# Mutating a nanobody against a bacterial translation initiation inhibitor

The target, a bacterial translation initiation inhibitor: MVVAGTTGSGDDIAAQTRDALRRIEIALGQAGATLADVVRTRIYVTDISRWREVGEVHAQAFGKIRPVTSMVEVTALIAPGLLVEIEADAYVGSAVADRNSGAGPKDPSPAGG

The starting nanobody, numbered sequentially along its chain: QVQLVESGGALVQPGGSLRLSCAASGFTDTIYSARWYRQAPGKEREWVAGMLYFSGSISYEDSVKGRFTISRDDARNTVYLQMNSLKPEDTAVYYCNVISGGDYWGQGTQVTVSS

In silico complex, binder last:
Amino acid sequence: MVVAGTTGSGDDIAAQTRDALRRIEIALGQAGATLADVVRTRIYVTDISRWREVGEVHAQAFGKIRPVTSMVEVTALIAPGLLVEIEADAYVGSAVADRNSGAGPKDPSPAGG
Amino acid sequence: QVQLVESGGALVQPGGSLRLSCAASGFTDTIYSARWYRQAPGKEREWVAGMLYFSGSISYEDSVKGRFTISRDDARNTVYLQMNSLKPEDTAVYYCNVISGGDYWGQGTQVTVSS
Repeated sequence: MVVAGTTGSGDDIAAQTRDALRRIEIALGQAGATLADVVRTRIYVTDISRWREVGEVHAQAFGKIRPVTSMVEVTALIAPGLLVEIEADAYVGSAVADRNSGAGPKDPSPAGG
Repeated sequence: QVQLVESGGALVQPGGSLRLSCAASGFTDTIYSARWYRQAPGKEREWVAGMLYFSGSISYEDSVKGRFTISRDDARNTVYLQMNSLKPEDTAVYYCNVISGGDYWGQGTQVTVSS
């Protein structure tokens, strides 16, 4: 599954990164996936010197799953005020959540500890 | 050791309310999703409600929308399902599912709605 380039709202690059990843998560959820299924992110920024601010939010979202990631500087994004755009590739596993699925994924097993 | 423990299942009359809890312990990784499923006797397990943890986005199966509410308490590491206006068709074993560093399930809690 591929999530198209996603931008977010916010006054600074960290806020925009957070909102872009929030929107990516929602899109993944509609396909029954989570951020845990993301294997690759591509990040386009207008000011690469701000990479730490983007990276910190990205690390908060992905935790230990650490998708393969590239970040590059671009001259501009499609609208004024946009500082970051993110694409994501996900590999959807067998256990999924779907916003509109009455049955959910196929027979998930009860797990014992 | 990761554990999920559901509680709160009971026998209630139609129109009644219950709150289910799913207490998570031993998780060392980020939690990405929590979901509730149910299984009635002789039926396949079905998804009921789910929450995506980064955004807080919530979704429900159509037959429970407006009656059930999923929520969480991060300080207690617990997920809830508030069930209102209960109907006999809600009778089932309710299971909690959590996606983190793995895909974890509780053992279930019985809800019975009968007059």

Nothing was tested at the bench, so every structure and every effect on binding below is a model's prediction.

## Tyr32 to Lys, Ser33 to Asp and Phe54 to Asn

In this variant, the predicted interaction with the target was greatly weakened, and no reliable pose emerged. Tyr32 in CDR1 had rested against target Leu35, Ala36, Phe62 and Ile65, while Phe54 in CDR2 covered a patch including target Leu21 and Leu35. Replacing both rings with polar side chains probably left these greasy surfaces without partners.

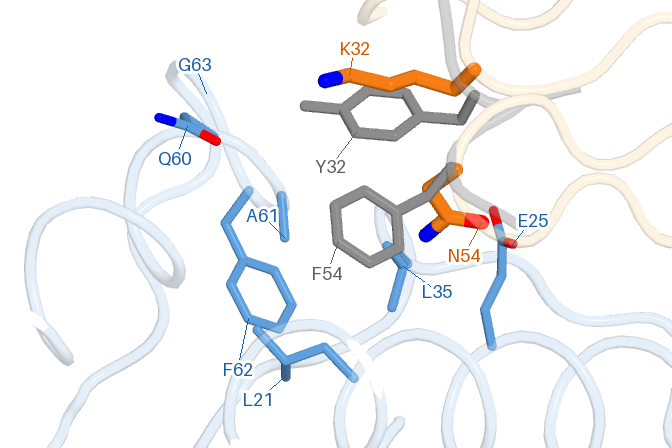
Tyr32 to Lys and Phe54 to Asn near target Leu21, Leu35 and Phe62, with old side chains gray, new ones orange and target residues blue. The close-ups each come from a single predicted structure, whose polar contacts are dashed; only those that persist from model to model count as bonds in the text.

## Tyr32 to Arg, Arg35 to Gly and Ser55 to Tyr

Looking at these mutations, the computed binding verdict was strongly unfavorable, with the pose uncertain. Arg32 may have suited the nonpolar patch no better than lysine. Ser55 had hydrogen-bonded to target Glu25 while nestling against target Arg22 and Ile26, where tyrosine might not fit.

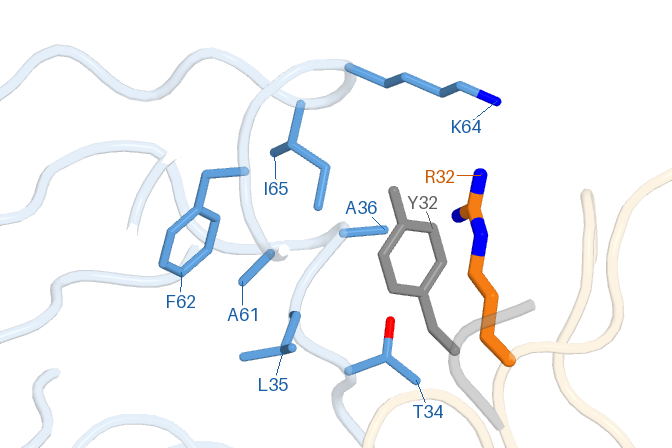
Tyr32 to Arg beside target Leu35, Ala36, Phe62 and Ile65.

## Tyr32 to His, Phe54 to Leu and Ile58 to Thr

This variant was predicted to engage the target more strongly than the starting nanobody did, and became the parent sequence. His32 kept a ring against target Ala36, Phe62 and Ile65. Leu54 stayed on target Leu21, Arg22 and Leu35, while position 58 made no lasting contact before or after.

The nanobody also shifted, letting its Asp29 and Thr30 hydrogen-bond to the backbone of target Lys64 and Gln60, respectively. Smaller side chains may have allowed this reseating, although no single mutation can be credited.

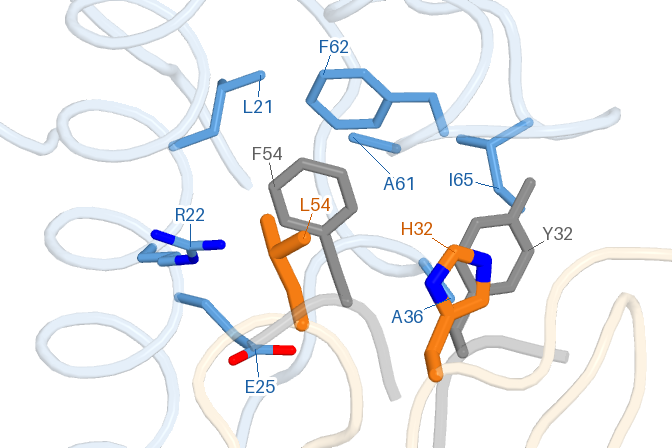
Tyr32 to His and Phe54 to Leu among target Leu21, Arg22, Phe62 and Ile65.

## Leu52 to Asn, Tyr53 to Trp and Leu54 to Tyr

The modelled effect of this trio on target binding was a probable impairment, and a large one, leaving no dependable pose. In the parent sequence, Leu52 leaned on target Glu25, which also hydrogen-bonded to the backbone of Tyr53 and Leu54. Added polarity at 52 and bulk at 53 and 54 may have unsettled this CDR2 arrangement.

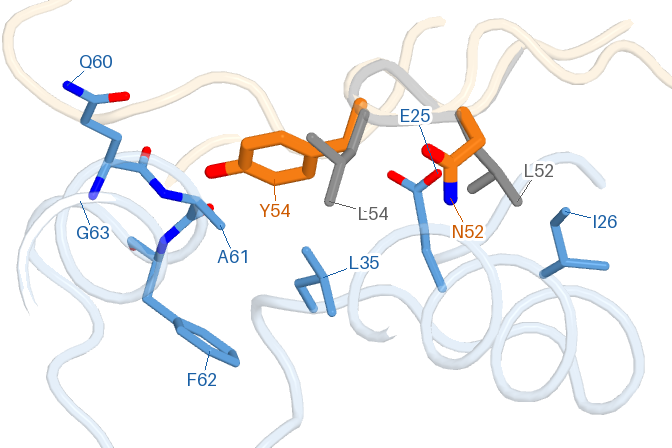
Leu52 to Asn and Leu54 to Tyr near target Glu25, Ile26 and Leu35.

## Gly56 to Asp and Gly101 to Arg

In this variant, the computed interaction was strengthened, and both mutations entered the parent sequence. Arg101 in CDR3 just reached target Lys64 and Ile65, whereas Asp56 lost glycine's faint touch on target Glu25. The pose moved, and Thr30 gave up its hydrogen bond to the target. These contacts do not explain the gain.

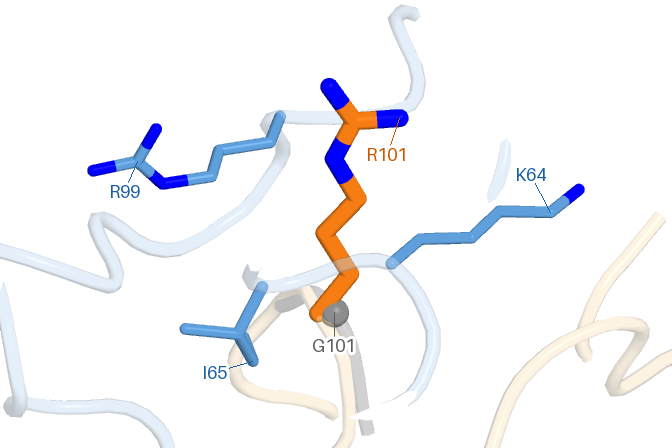
Gly101 to Arg near target Lys64, Ile65 and Arg99.

## His32 to Asn and Leu54 to Phe

For this pair, the predicted binding verdict was strongly unfavorable. Asn32 held only target Ala36, losing Leu35, Phe62 and Ile65, while Phe54 regained target Arg18 and Ala61. As the pose shifted, a hydrogen bond from Thr28 to target Lys64 replaced that from Asp29. The starting design had accommodated Phe54, so the lost ring at 32 is the likelier cause.

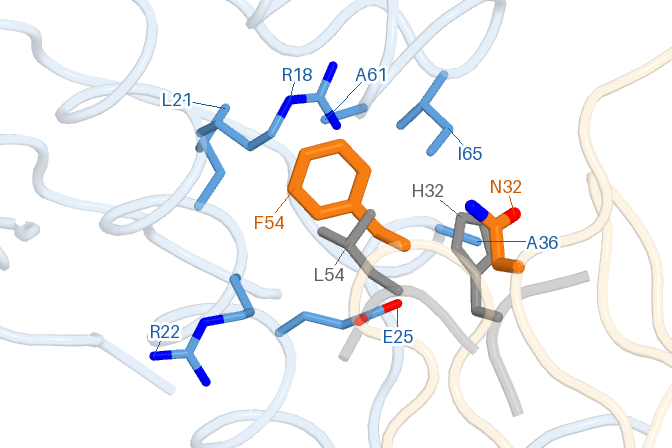
His32 to Asn and Leu54 to Phe with target Arg18, Leu21, Ala36 and Ile65.

## His32 to Trp, Ser55 to Phe and Tyr104 to His

This variant was modelled to engage the target far less strongly than the parent sequence did, and could not be placed reliably. Tyr104 had made no sustained contact, which points toward the other mutations. Tryptophan may be too broad for the site around target Ala36, and phenylalanine cannot supply serine's side-chain hydrogen bond to target Glu25.

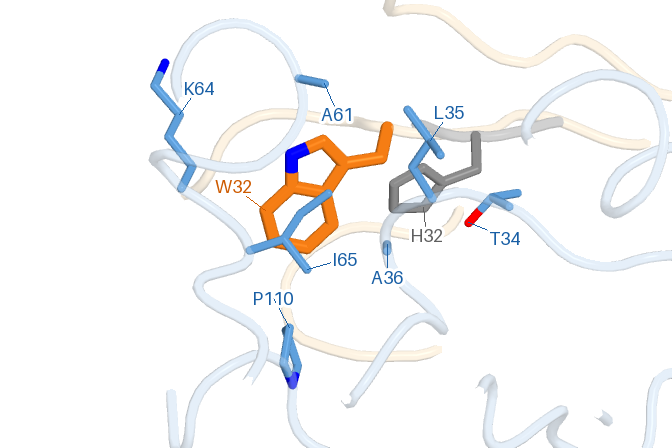
His32 to Trp beside target Leu35, Ala36 and Ile65.

## Asp29 to His, Ser33 to Tyr and Tyr53 to His

The predicted effect here was a probable severe impairment, with no settled pose. Asp29 had lain against target Gly63 and Lys64, and histidine removed a negative charge beside that lysine. Ser33 had only grazed target Thr34, but tyrosine needs much more room. Tyr53 had bonded through its backbone, making its replacement harder to interpret.

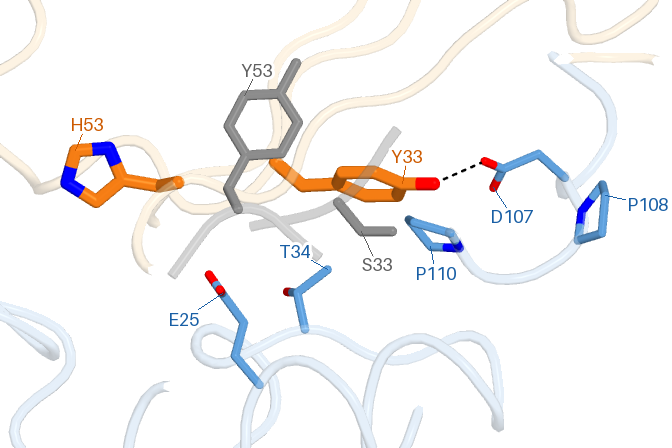
Ser33 to Tyr and Tyr53 to His near target Glu25 and Thr34.

## Leu54 to Ile, Ser55 to Asp and Arg101 to Gln

In this variant, the modelled interaction was sharply weakened and the pose became doubtful. Asp55 put a negative charge where serine had bonded to target Glu25, inviting repulsion. Isoleucine branches closer to the backbone than leucine and may also have fitted poorly against target Leu21 and Leu35.

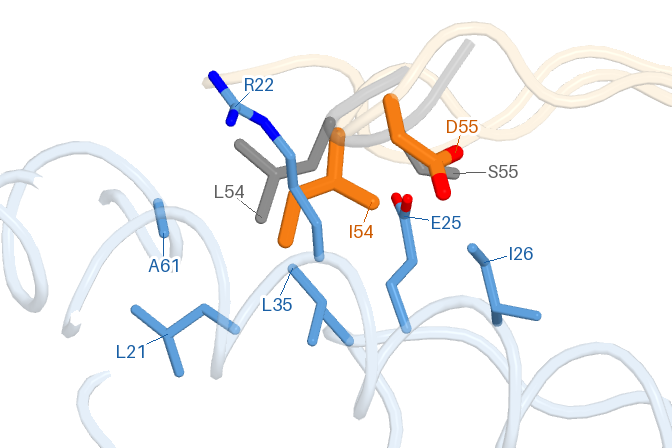
Leu54 to Ile and Ser55 to Asp with target Leu21, Glu25 and Leu35.

## Ser33 to Ala, Arg101 to Thr and Asp103 to Tyr

Looking at these mutations, the predicted binding verdict was favorable, and all three joined the parent sequence. Thr101 settled against target Lys64, which arginine had only brushed. Tyr103 lightly touched target Asp37, Ala95 and Val96, while Ala33, like serine, skimmed target Thr34. Removing a positive charge near target Lys64 and a negative one near target Asp98 may have eased repulsion, but neither change was isolated.

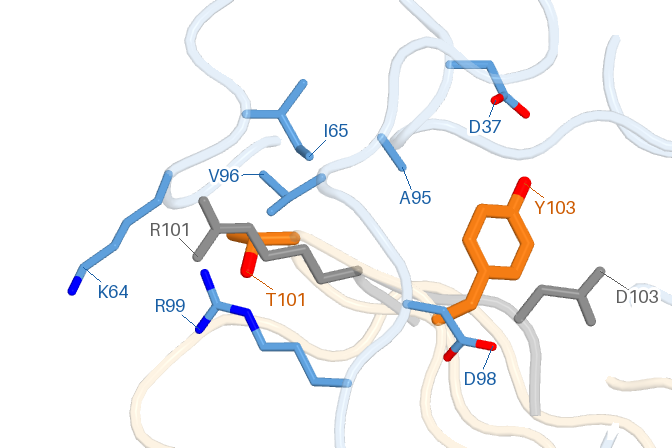
Arg101 to Thr and Asp103 to Tyr near target Asp37, Lys64, Val96 and Asp98.

## Leu52 to Ile, Ser100 to Asp and Thr101 to Gln

This variant was computed to engage the target much less strongly than the parent sequence did, and yielded no trustworthy pose. Asp100 brought charge to a position bordering nonpolar target Ala36 and Ile65. The changes may also have disturbed the contacts of Leu52 with target Glu25 and Thr101 with target Lys64.

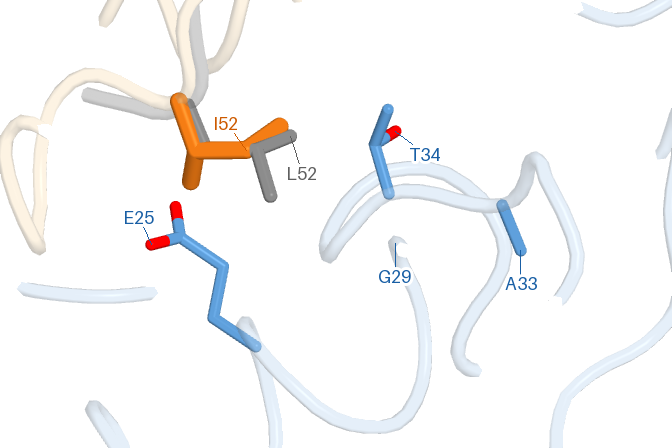
Leu52 to Ile beside target Glu25, Gly29 and Thr34.

## Asp29 to Phe, Leu52 to Pro and Leu54 to Met

The computed effect of this set was a probable major impairment, with the placement unresolved. Proline restricts the backbone and could have distorted the CDR2 stretch that bonded to target Glu25. Phe29 also gave up the negative charge beside target Lys64, so methionine's own effect remained unknown.

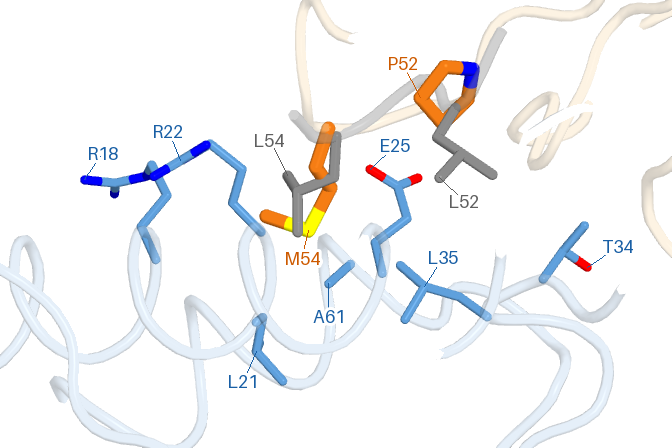
Leu52 to Pro and Leu54 to Met near target Leu21, Glu25 and Leu35.

## Thr28 to Glu, Arg35 to Trp and Ser100 to Val

In this variant, the predicted interaction was heavily weakened, and no convincing pose remained. Arg35 had by now formed a hydrogen bond to the backbone of target Gly32, which a bulky, rigid tryptophan would be unlikely to reproduce. Thr28 and Ser100 had touched the target only lightly.

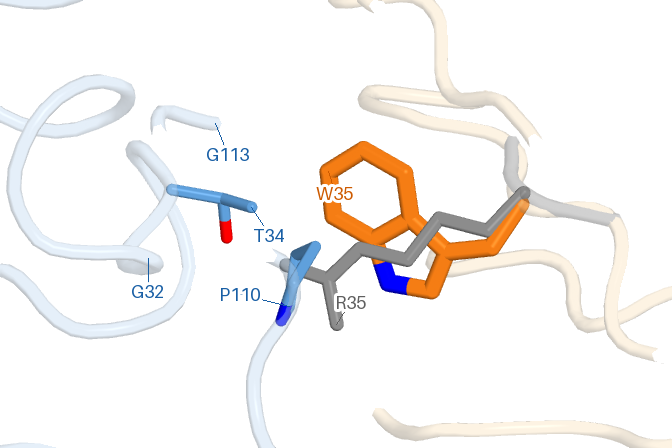
Arg35 to Trp near target Gly32 and Thr34.

## Leu52 to Val and Thr101 to Ile

For these two mutations, the modelled binding verdict was strongly unfavorable, with no clear pose. The shorter valine may have lost leucine's reach to target Glu25, while isoleucine replaced threonine's hydroxyl with hydrocarbon beside target Lys64. Either modest change could have been responsible.

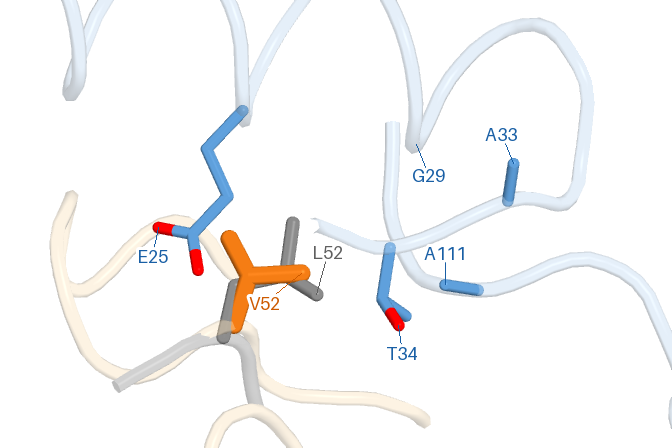
Leu52 to Val beside target Glu25, Gly29 and Ala33.

## His32 to Leu, Gly102 to Gln and Tyr104 to Trp

This variant was predicted to engage the target less strongly than the parent sequence did. Leu32 kept target Leu35, Ala36 and Ile65 but lost both the packing and the backbone hydrogen bond that histidine had made with target Phe62. Positions 102 and 104 stayed clear of the target.

In the shifted pose, Thr101 reached target Ile65 and Tyr103 hydrogen-bonded to target Asp37, yet these gains did not compensate. Hydrophobicity alone seemed insufficient at position 32.

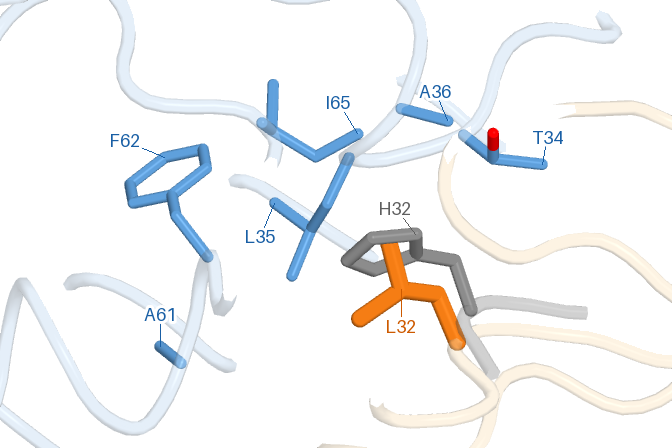
His32 to Leu among target Leu35, Ala36, Phe62 and Ile65.

## Arg35 to Trp, Leu52 to Arg and Leu54 to Arg

The modelled effect was a probable steep impairment, and the pose was indeterminate. Arginine might seem a natural partner for target Glu25, but Arg54 would bring charge to target Leu21 and Leu35, close to the positive target Arg22. Trp35 again removed the side chain that had bonded to target Gly32.

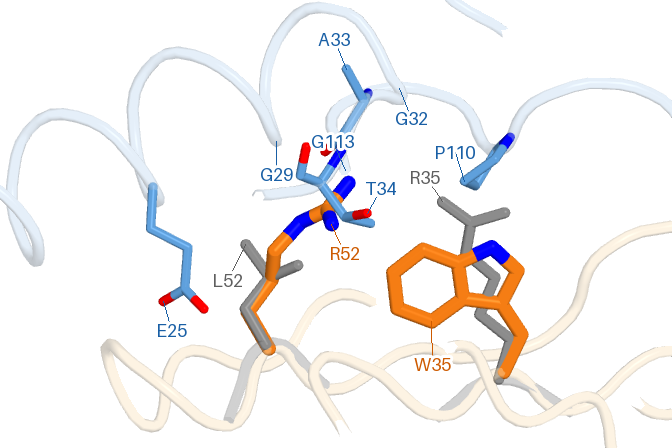
Arg35 to Trp and Leu52 to Arg near target Glu25, Gly32 and Thr34.

## Thr30 to Ile and Leu52 to Glu

In this variant, the computed interaction was greatly weakened. Glu52 still lay against target Glu25, bringing two negative charges together, which was the likeliest cause. Ile30 rested on target Gly63, which threonine had grazed. The pose shifted, adding a hydrogen bond from Tyr103 to target Asp37 but parting Thr101 from target Lys64.

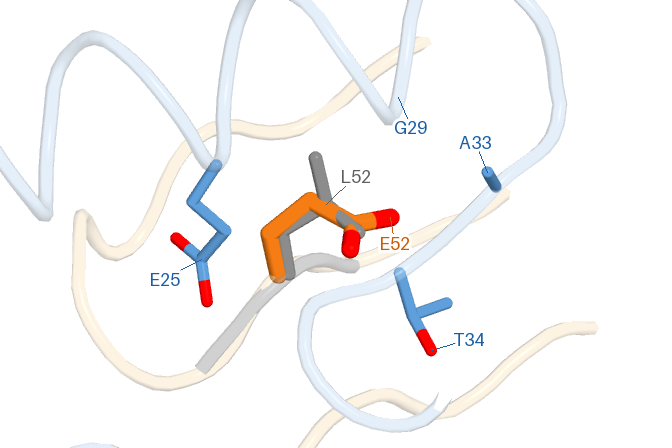
Leu52 to Glu next to target Glu25, Gly29 and Thr34.

## The resulting nanobody

The best design overall was the variant that introduced Ala33, Thr101 and Tyr103, on top of the inherited His32, Leu54, Asp56 and Thr58. Its interface was modelled with confidence, and its predicted binding was far better than that of the starting nanobody.

Its sequence: QVQLVESGGALVQPGGSLRLSCAASGFTDTIHAARWYRQAPGKEREWVAGMLYLSDSTSYEDSVKGRFTISRDDARNTVYLQMNSLKPEDTAVYYCNVISTGYYWGQGTQVTVSS

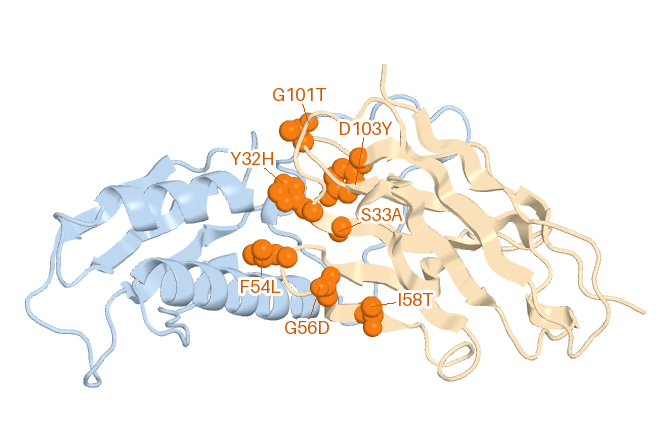
The whole final complex, with the target pale blue, the nanobody pale orange and side chains that differ from the start as orange spheres.

## What this target wants from a binder

The predictions favor two anchors. One is a modestly sized ring with a hydrogen-bond donor at binder position 32, histidine or tyrosine, against target Leu35, Ala36, Phe62 and Ile65. The other is CDR2 wrapped around target Glu25, with leucine at 52, backbone hydrogen bonds from 53 to 55, and a small hydroxyl side chain at 55. Within that loop, position 54 needs a hydrophobic side chain, leucine in the best design, for target Leu21 and Leu35.

Around these anchors, the models favor Asp29 and Thr101 beside target Lys64, and Arg35 reaching the backbone of target Gly32. Since mutations always came in groups, each preference is an inference. The predictions argue against charge at 32 or 54, bulk at 55, acidic side chains facing target Glu25, and replacing Leu52, as every variant that did so fared far worse.